# A nanobody interface with an Lrp/AsnC ligand-binding domain

The target is an Lrp/AsnC ligand-binding domain-containing protein from *Candidatus* Nitrosotenuis chungbukensis, and the sequence used here may be a single domain of it.

Target sequence: MSESGPTMFVLISCTDGETGKTIEHLQKISSVKEIRSTDGLYDIIIKVESKTDEEFKHMFNHKIRSLDSIKYTMTLEAIDSTTY

The binder is a nanobody of 126 residues.

Starting sequence: DVQLVESGGGLVQAGGSLRLSCAASGFTFSNYNMYWGRQAPGKGREWVSGISAYSGTTAYASSVKGRFTISRDNAKNTLYLQMNNLKPEDTALYYCVKSDIVNRLTIDPDDPDAYWGQGTQVTVSS

Residues are numbered sequentially along each chain, not by an antibody scheme. Every structure and binding effect described here is a computational prediction, and none is a laboratory measurement.

The site on the target combines a helical face (Thr19, Gly20, Ile23 and Gln27), a strand running from Lys33 to Ser37, the loop residues Thr38 and Asp39, and a further strand bearing Asp43 and Ile44. In the starting design, the nanobody's CDR3 forms backbone hydrogen bonds with the first strand, and its Asp113 makes a salt bridge with target Arg36. CDR1 lies near target Ser37 and Asp39, while CDR2 meets the helix. Each design adds one mutation to the running best, the highest-ranked binder up to that point, and is compared with it.

## CDR1 and CDR3 along the strand

Mutating Asn31 to Lys in CDR1 likely intensifies engagement with the target. The backbone hydrogen bond to target Ser37 persists, and the lysine adds a hydrogen bond to the backbone of Thr38 and salt bridges with Asp39 and Asp43. A long, positively charged side chain plausibly suits this acidic corner of the site. Lys31 is carried forward.

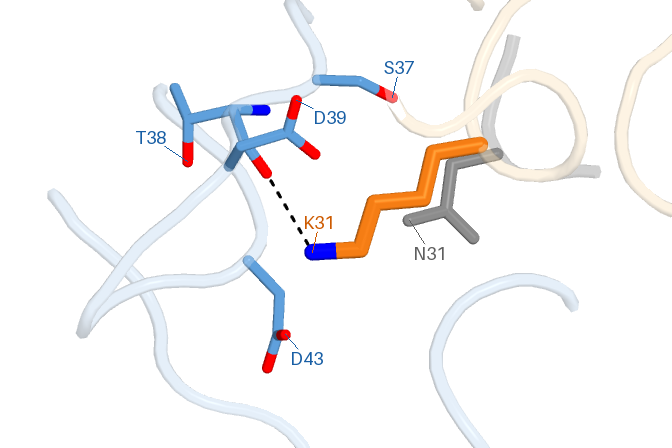
Asn31 to Lys beside target Ser37, Thr38, Asp39 and Asp43, with the old side chain in gray, the new one in orange and target residues in blue. The close-ups each come from a single predicted structure, whose polar contacts are dashed; the text counts only contacts that most of the models share.

The predicted effect of Asn103 to Arg, in CDR3, is to reduce binding. Asparagine lies against target Gln27, Glu34 and Ile35 and hydrogen-bonds to the Ile35 backbone. Arginine bonds instead to the backbone of target Gln27, Ile29 and Val32, giving up Glu34 and the bond to Ile35. Those new bonds apparently do not replace a close fit to the strand, and Asn103 stays.

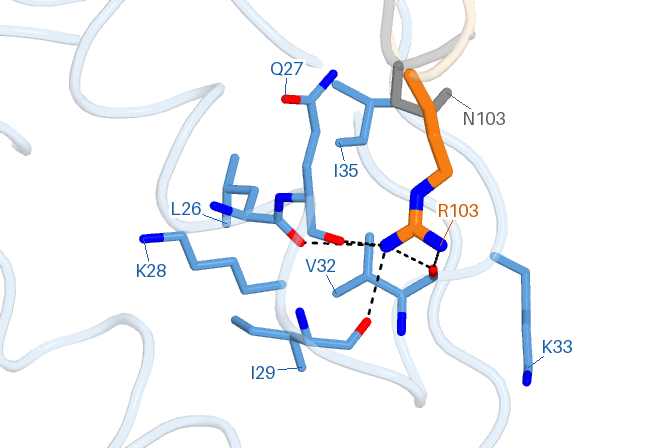
Asn103 to Arg, with target residues including Gln27, Ile29, Val32 and Ile35.

With Val102 to Leu, also in CDR3, the nanobody is predicted to be a better binder than the running best. Both residues pair with the backbone of target Ile35 and contact Ile35 and Arg36, but leucine reaches Ser37 and, in this model, leaves Ile23. Its longer nonpolar side chain may fill the space beside the strand more fully. Elsewhere, binder Tyr32 replaces Thr28 in hydrogen-bonding to target Asp39, binder Asn103 bonds to the target's Lys33 backbone, and Lys31 loses its salt bridge with target Asp43. Leu102 is retained.

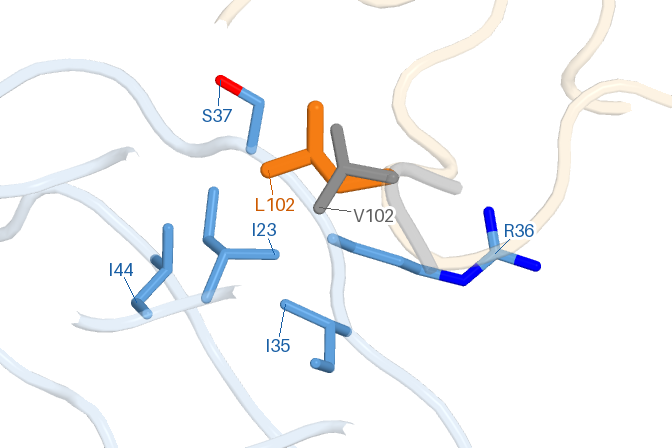
Val102 to Leu among target Ile23, Ile35, Arg36, Ser37 and Ile44.

Mutating Leu102 to His sharply decreases the predicted affinity. The variant cannot be docked with confidence, so its contacts are unknown. A polar, rigid ring may be a poor substitute for leucine against the nonpolar side chain of target Ile35. The running best is unchanged.

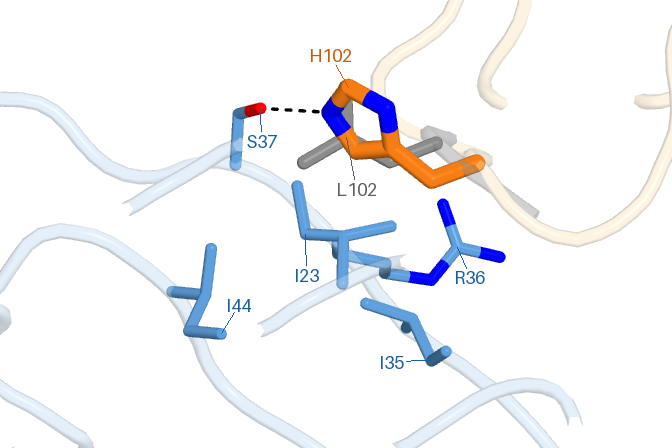
Leu102 to His, with target Ile23, Ile35, Arg36, Ser37 and Ile44.

Changing Asp100 to Ser in CDR3 likely strengthens the interaction. Aspartate forms a salt bridge with target Arg36 in the running best, and serine replaces it with a hydrogen bond while keeping the backbone pairing with Ser37. Binder Ile101 also gains contact with target Glu34. A small neutral residue may let the loop settle more closely, or may be better tolerated near the target's acidic groups. Ser100 joins the running best.

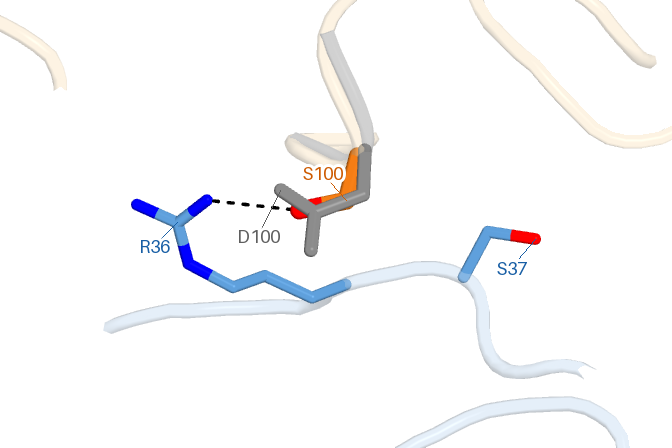
Asp100 to Ser beside target Arg36 and Ser37.

## The flanks: the helix and the acidic loop

In CDR2, Tyr54 to Gly is expected to reduce binding greatly. The tyrosine ring covers target Thr19, Gly20 and Ile23, whereas glycine makes no lasting contact. Because Gly20 has no side chain, the helix offers a flat patch that probably suits an aromatic ring, and the mutation leaves it bare. Tyr54 is kept.

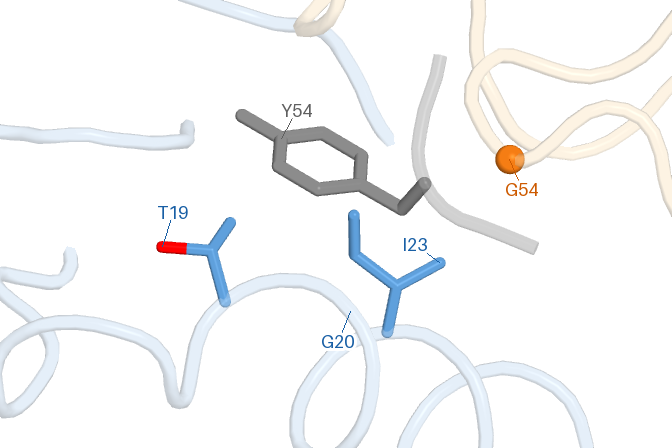
Tyr54 to Gly opposite target Thr19, Gly20 and Ile23.

The Tyr54 to Gln variant is modelled as a far worse binder than the running best. Although glutamine has reach, it too fails to hold any consistent contact with the helix. A flexible amide seems unable to stand in for the broad face of the ring, and the mutation is dropped.

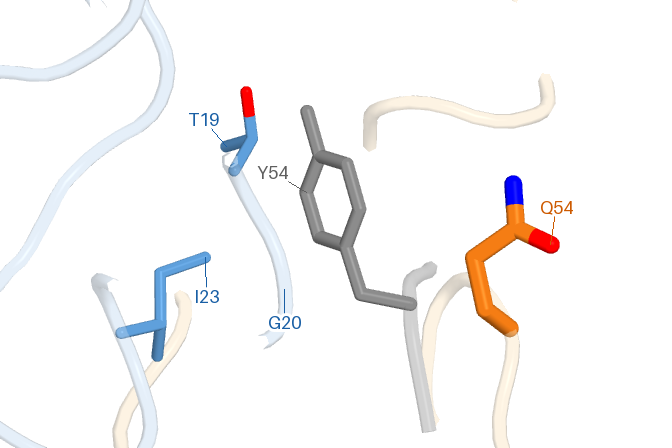
Tyr54 to Gln opposite target Thr19, Gly20 and Ile23.

With Lys31 to Tyr, the computed affinity falls steeply. In the current running best, the lysine's only steady contact is its backbone hydrogen bond to target Ser37, and tyrosine loses even that. Binder Tyr32 also loses its bond to target Asp39, and binder Tyr54 its contact with Thr19, suggesting that the bulky ring disturbs both CDR1 and CDR2. Lys31 remains.

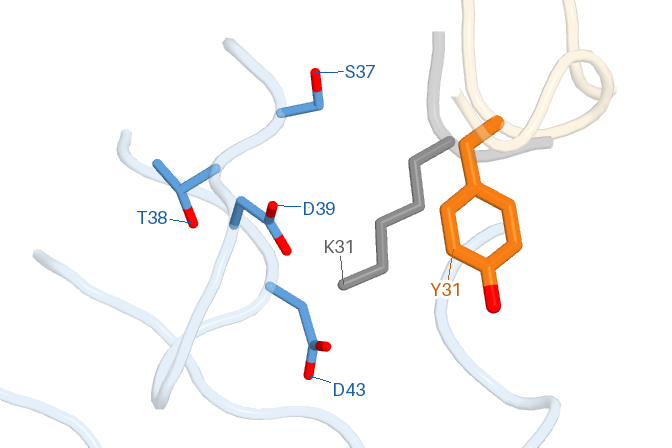
Lys31 to Tyr near target Ser37, Thr38, Asp39 and Asp43.

## CDR3 between the strand and the helix

Mutating Asn103 to Gly likely weakens engagement. Asparagine contacts target Gln27, Glu34 and Ile35 and bonds to the backbone of Lys33 and Ile35, while glycine only grazes Gln27. Binder Ile101 also parts from target Glu34. New contacts from binder Thr28 and Tyr32 to target Asp39 apparently do not make up for the looser hold on the strand, so the mutation is not adopted.

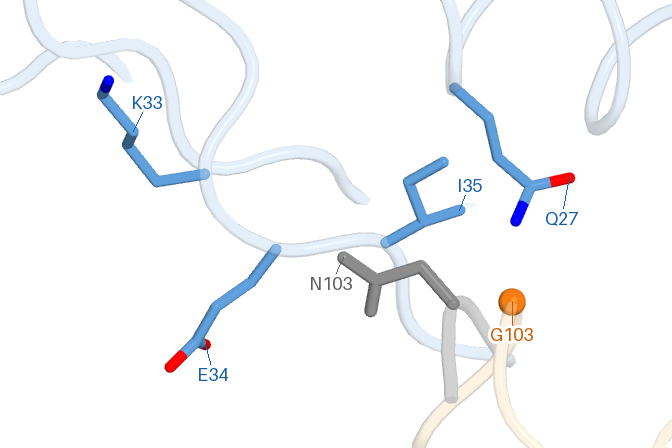
Asn103 to Gly, with target Gln27, Lys33, Glu34 and Ile35.

Relative to the running best, Leu102 to Ile is predicted to reduce binding. Leucine now contacts target Ile23 as well as Ile35, Arg36 and Ser37. Isoleucine keeps the backbone pairing and all of these except Ser37, while binder Tyr32 gains packing against target Asp39. Since the two side chains are isomers, shape is the likely cause, with isoleucine branching closer to the backbone. Leucine stays.

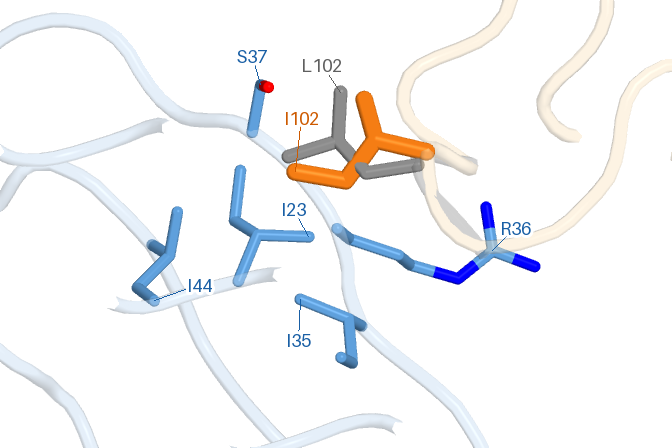
Leu102 to Ile among target Ile23, Ile35, Arg36, Ser37 and Ile44.

Leu102 to Lys gives what is expected to be a much poorer binder. As with histidine, no reliable bound arrangement emerges. The mutation would place a positive charge among the target's isoleucines and close to Arg36, which is probably costly. It is not carried forward.

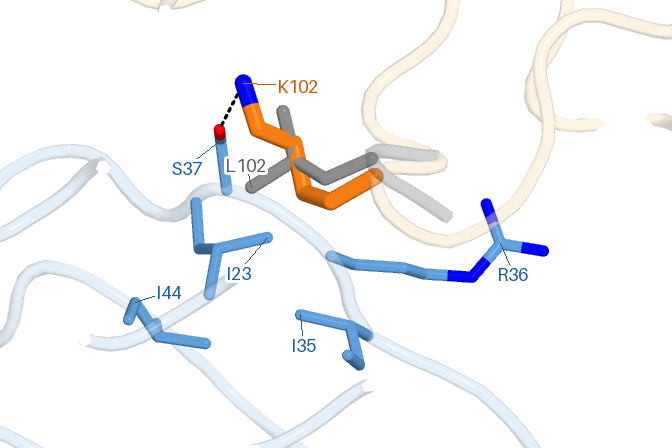
Leu102 to Lys, with target Ile23, Ile35, Arg36, Ser37 and Ile44.

## The side chains of CDR1 and CDR2

Mutating Tyr32 to His in CDR1 decreases the predicted affinity. Tyrosine rests against target Ser37 and hydrogen-bonds to Asp39, whereas histidine retains only a marginal contact with Ser37. The smaller ring probably cannot span the distance that the tyrosine and its hydroxyl cover. The binder keeps Tyr32.

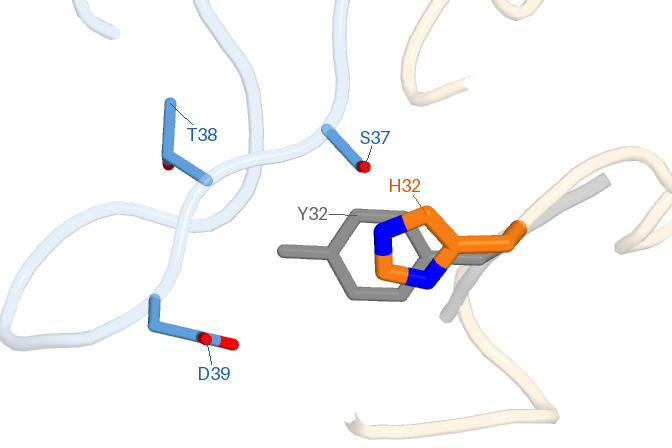
Tyr32 to His beside target Ser37, Thr38 and Asp39.

With Lys31 to Gln, engagement likely fades considerably. Both residues make the same backbone hydrogen bond to target Ser37, so the steady contacts do not explain the difference. One inference is that lysine's charge is attracted to target Asp39 and Asp43 even without a persistent salt bridge, a benefit that neutral glutamine lacks. The running best stands.

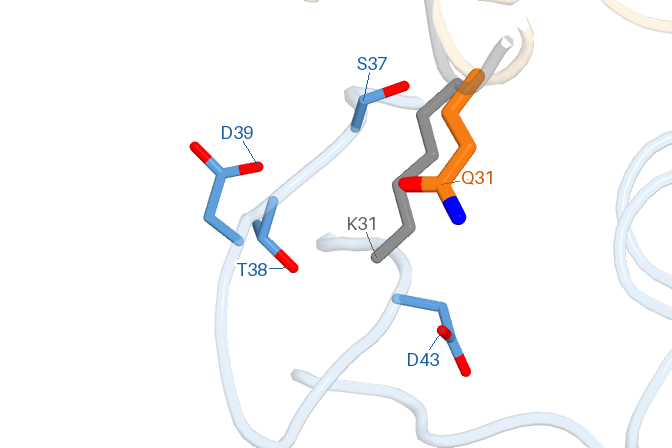
Lys31 to Gln near target Ser37, Thr38, Asp39 and Asp43.

The computed effect of Tyr54 to Trp is a large reduction in binding. Tryptophan contacts target Thr19, Gly20 and Ile23 just as tyrosine does, leaving the loss unexplained by the contacts. Taken with glycine and glutamine, the result suggests that the patch favors tyrosine's particular size and shape, and that aromatic character alone is insufficient. Tyr54 stays in place.

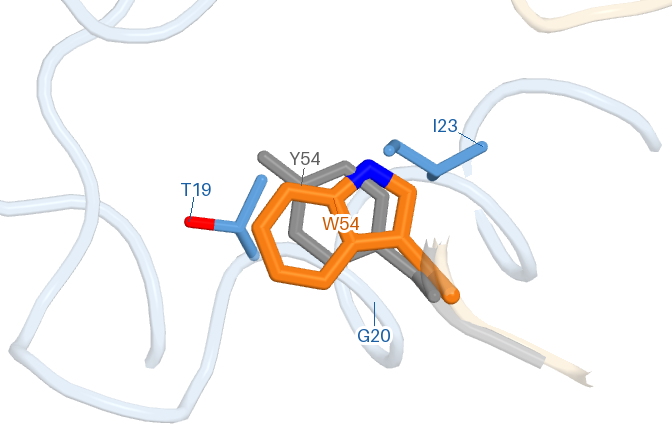
Tyr54 to Trp opposite target Thr19, Gly20 and Ile23.

## The strand and its charged surroundings

The Ser100 to Arg variant is predicted to bind far less well than the running best. Arginine preserves the backbone pairing with target Ser37, adds another bond to that backbone and forms a salt bridge with Asp39. However, the hydrogen bond to target Arg36 disappears, as does the contact between binder Ile101 and target Glu34. Bulk and positive charge beside Arg36 may outweigh the additions, and serine is kept.

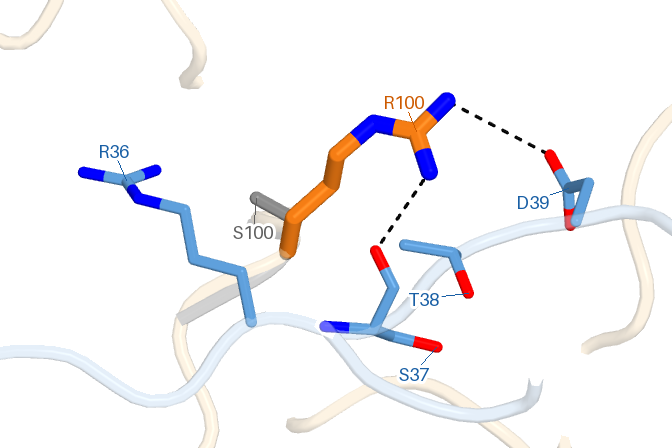
Ser100 to Arg, with target Arg36, Ser37, Thr38 and Asp39.

Mutating Lys31 to Asp strongly decreases the modelled affinity. The backbone hydrogen bond to target Ser37 is again unchanged and offers no explanation. Aspartate would, however, bring a negative charge near target Asp39 and Asp43. A preference for positive charge is consistent with lysine also outranking asparagine, tyrosine and glutamine here. Lys31 is retained.

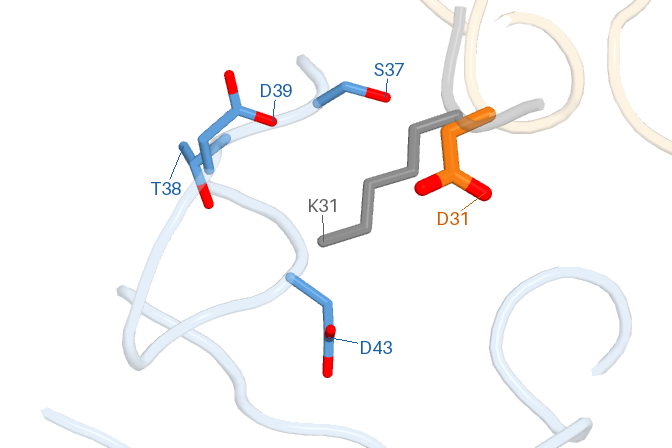
Lys31 to Asp near target Ser37, Thr38, Asp39 and Asp43.

Changing Asn103 to Ser likely loosens the interaction. Serine still contacts target Glu34 and Ile35 and makes backbone-mediated hydrogen bonds with Gln27 and Ile35. It loses the bond to the Lys33 backbone and the packing against Gln27, and binder Ile101 leaves target Glu34. Asparagine seems to have the right length for this stretch of strand, with serine and glycine too short and arginine too long. Asn103 remains.

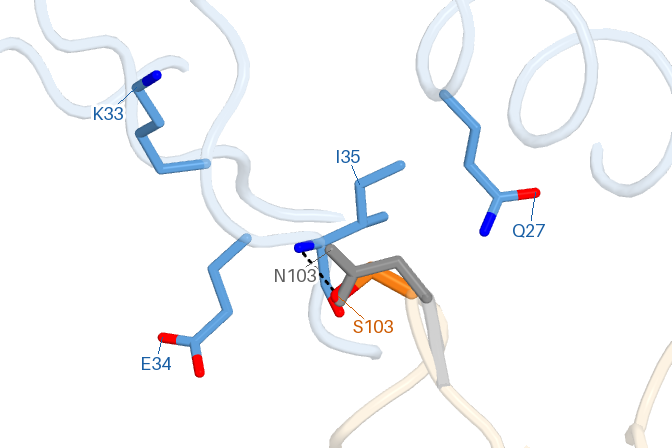
Asn103 to Ser, with target Gln27, Lys33, Glu34 and Ile35.

The reversion of Leu102 to Val is predicted to reduce binding substantially. Valine keeps the pairing with target Ile35 and the contacts with Ile23, Ile35 and Arg36, and its backbone bonds to Gln27. As with isoleucine, binder Tyr32 gains packing against target Asp39, but position 102 no longer reaches Ser37. This supports the inference that leucine's reach matters, and leucine is kept.

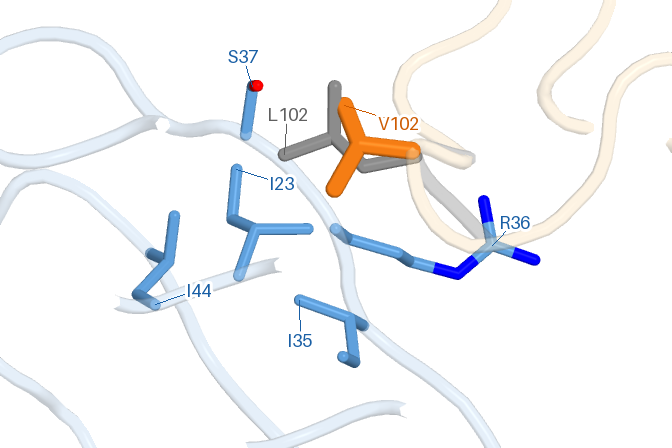
Leu102 to Val among target Ile23, Ile35, Arg36, Ser37 and Ile44.

Ser100 to Glu yields a much worse predicted binder than the running best. Glutamate forms a salt bridge with target Arg36 and keeps the backbone pairing with Ser37, but loses serine's packing against Arg36, and binder Ile101 separates from target Glu34. Aspartate, arginine and glutamate each form a salt bridge here, yet all rank below serine, which points to a preference for a small, uncharged residue. Ser100 stays.

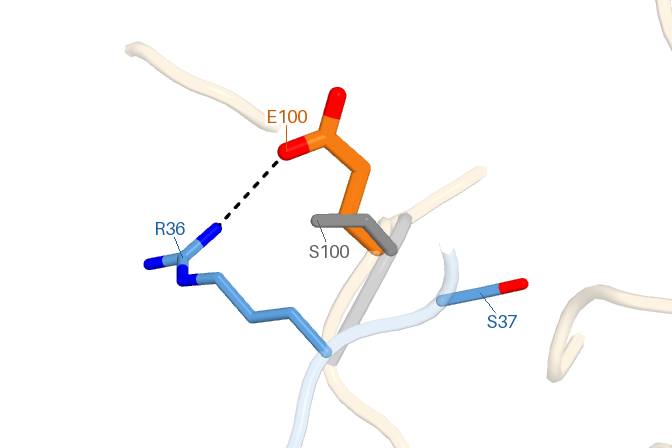
Ser100 to Glu beside target Arg36 and Ser37.

## The interface as a whole

The best design overall combines Asn31 to Lys, Asp100 to Ser and Val102 to Leu. It is predicted to bind far better than the starting nanobody, and its interface is modelled with confidence.

Final sequence: DVQLVESGGGLVQAGGSLRLSCAASGFTFSKYNMYWGRQAPGKGREWVSGISAYSGTTAYASSVKGRFTISRDNAKNTLYLQMNNLKPEDTALYYCVKSSILNRLTIDPDDPDAYWGQGTQVTVSS

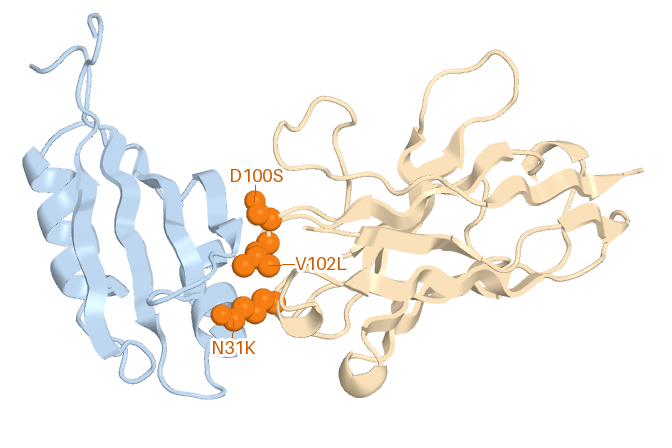
The whole final complex, with the target in pale blue, the binder in pale orange and the side chains that differ from the start as orange spheres.

The predictions favor a CDR3 that pairs, backbone to backbone, with target Ile35 and Ser37. Within that loop, they favor a small polar serine at 100 next to target Arg36, a leucine at 102 spanning target Ile23 to Ser37, and an asparagine at 103 bonding to the backbone of target Lys33 and Ile35. Binder Ile101 and Asp113 also engage Arg36, and binder Arg104 brings a like charge close to it, but these positions are untested.

On the flanks, the predictions favor a positively charged lysine at 31 near the target's aspartates, a tyrosine at 32 reaching target Asp39, and a tyrosine at 54 covering the helix around target Gly20.

They disfavor charged residues at 100, polar or β-branched residues at 102, and side chains shorter or much longer than asparagine at 103. They also disfavor neutral or acidic replacements at 31, histidine at 32, and glycine, glutamine or tryptophan at 54. An added salt bridge or hydrogen bond does not by itself improve predicted binding to this target, and seems worthwhile only when the side chain also fits its place.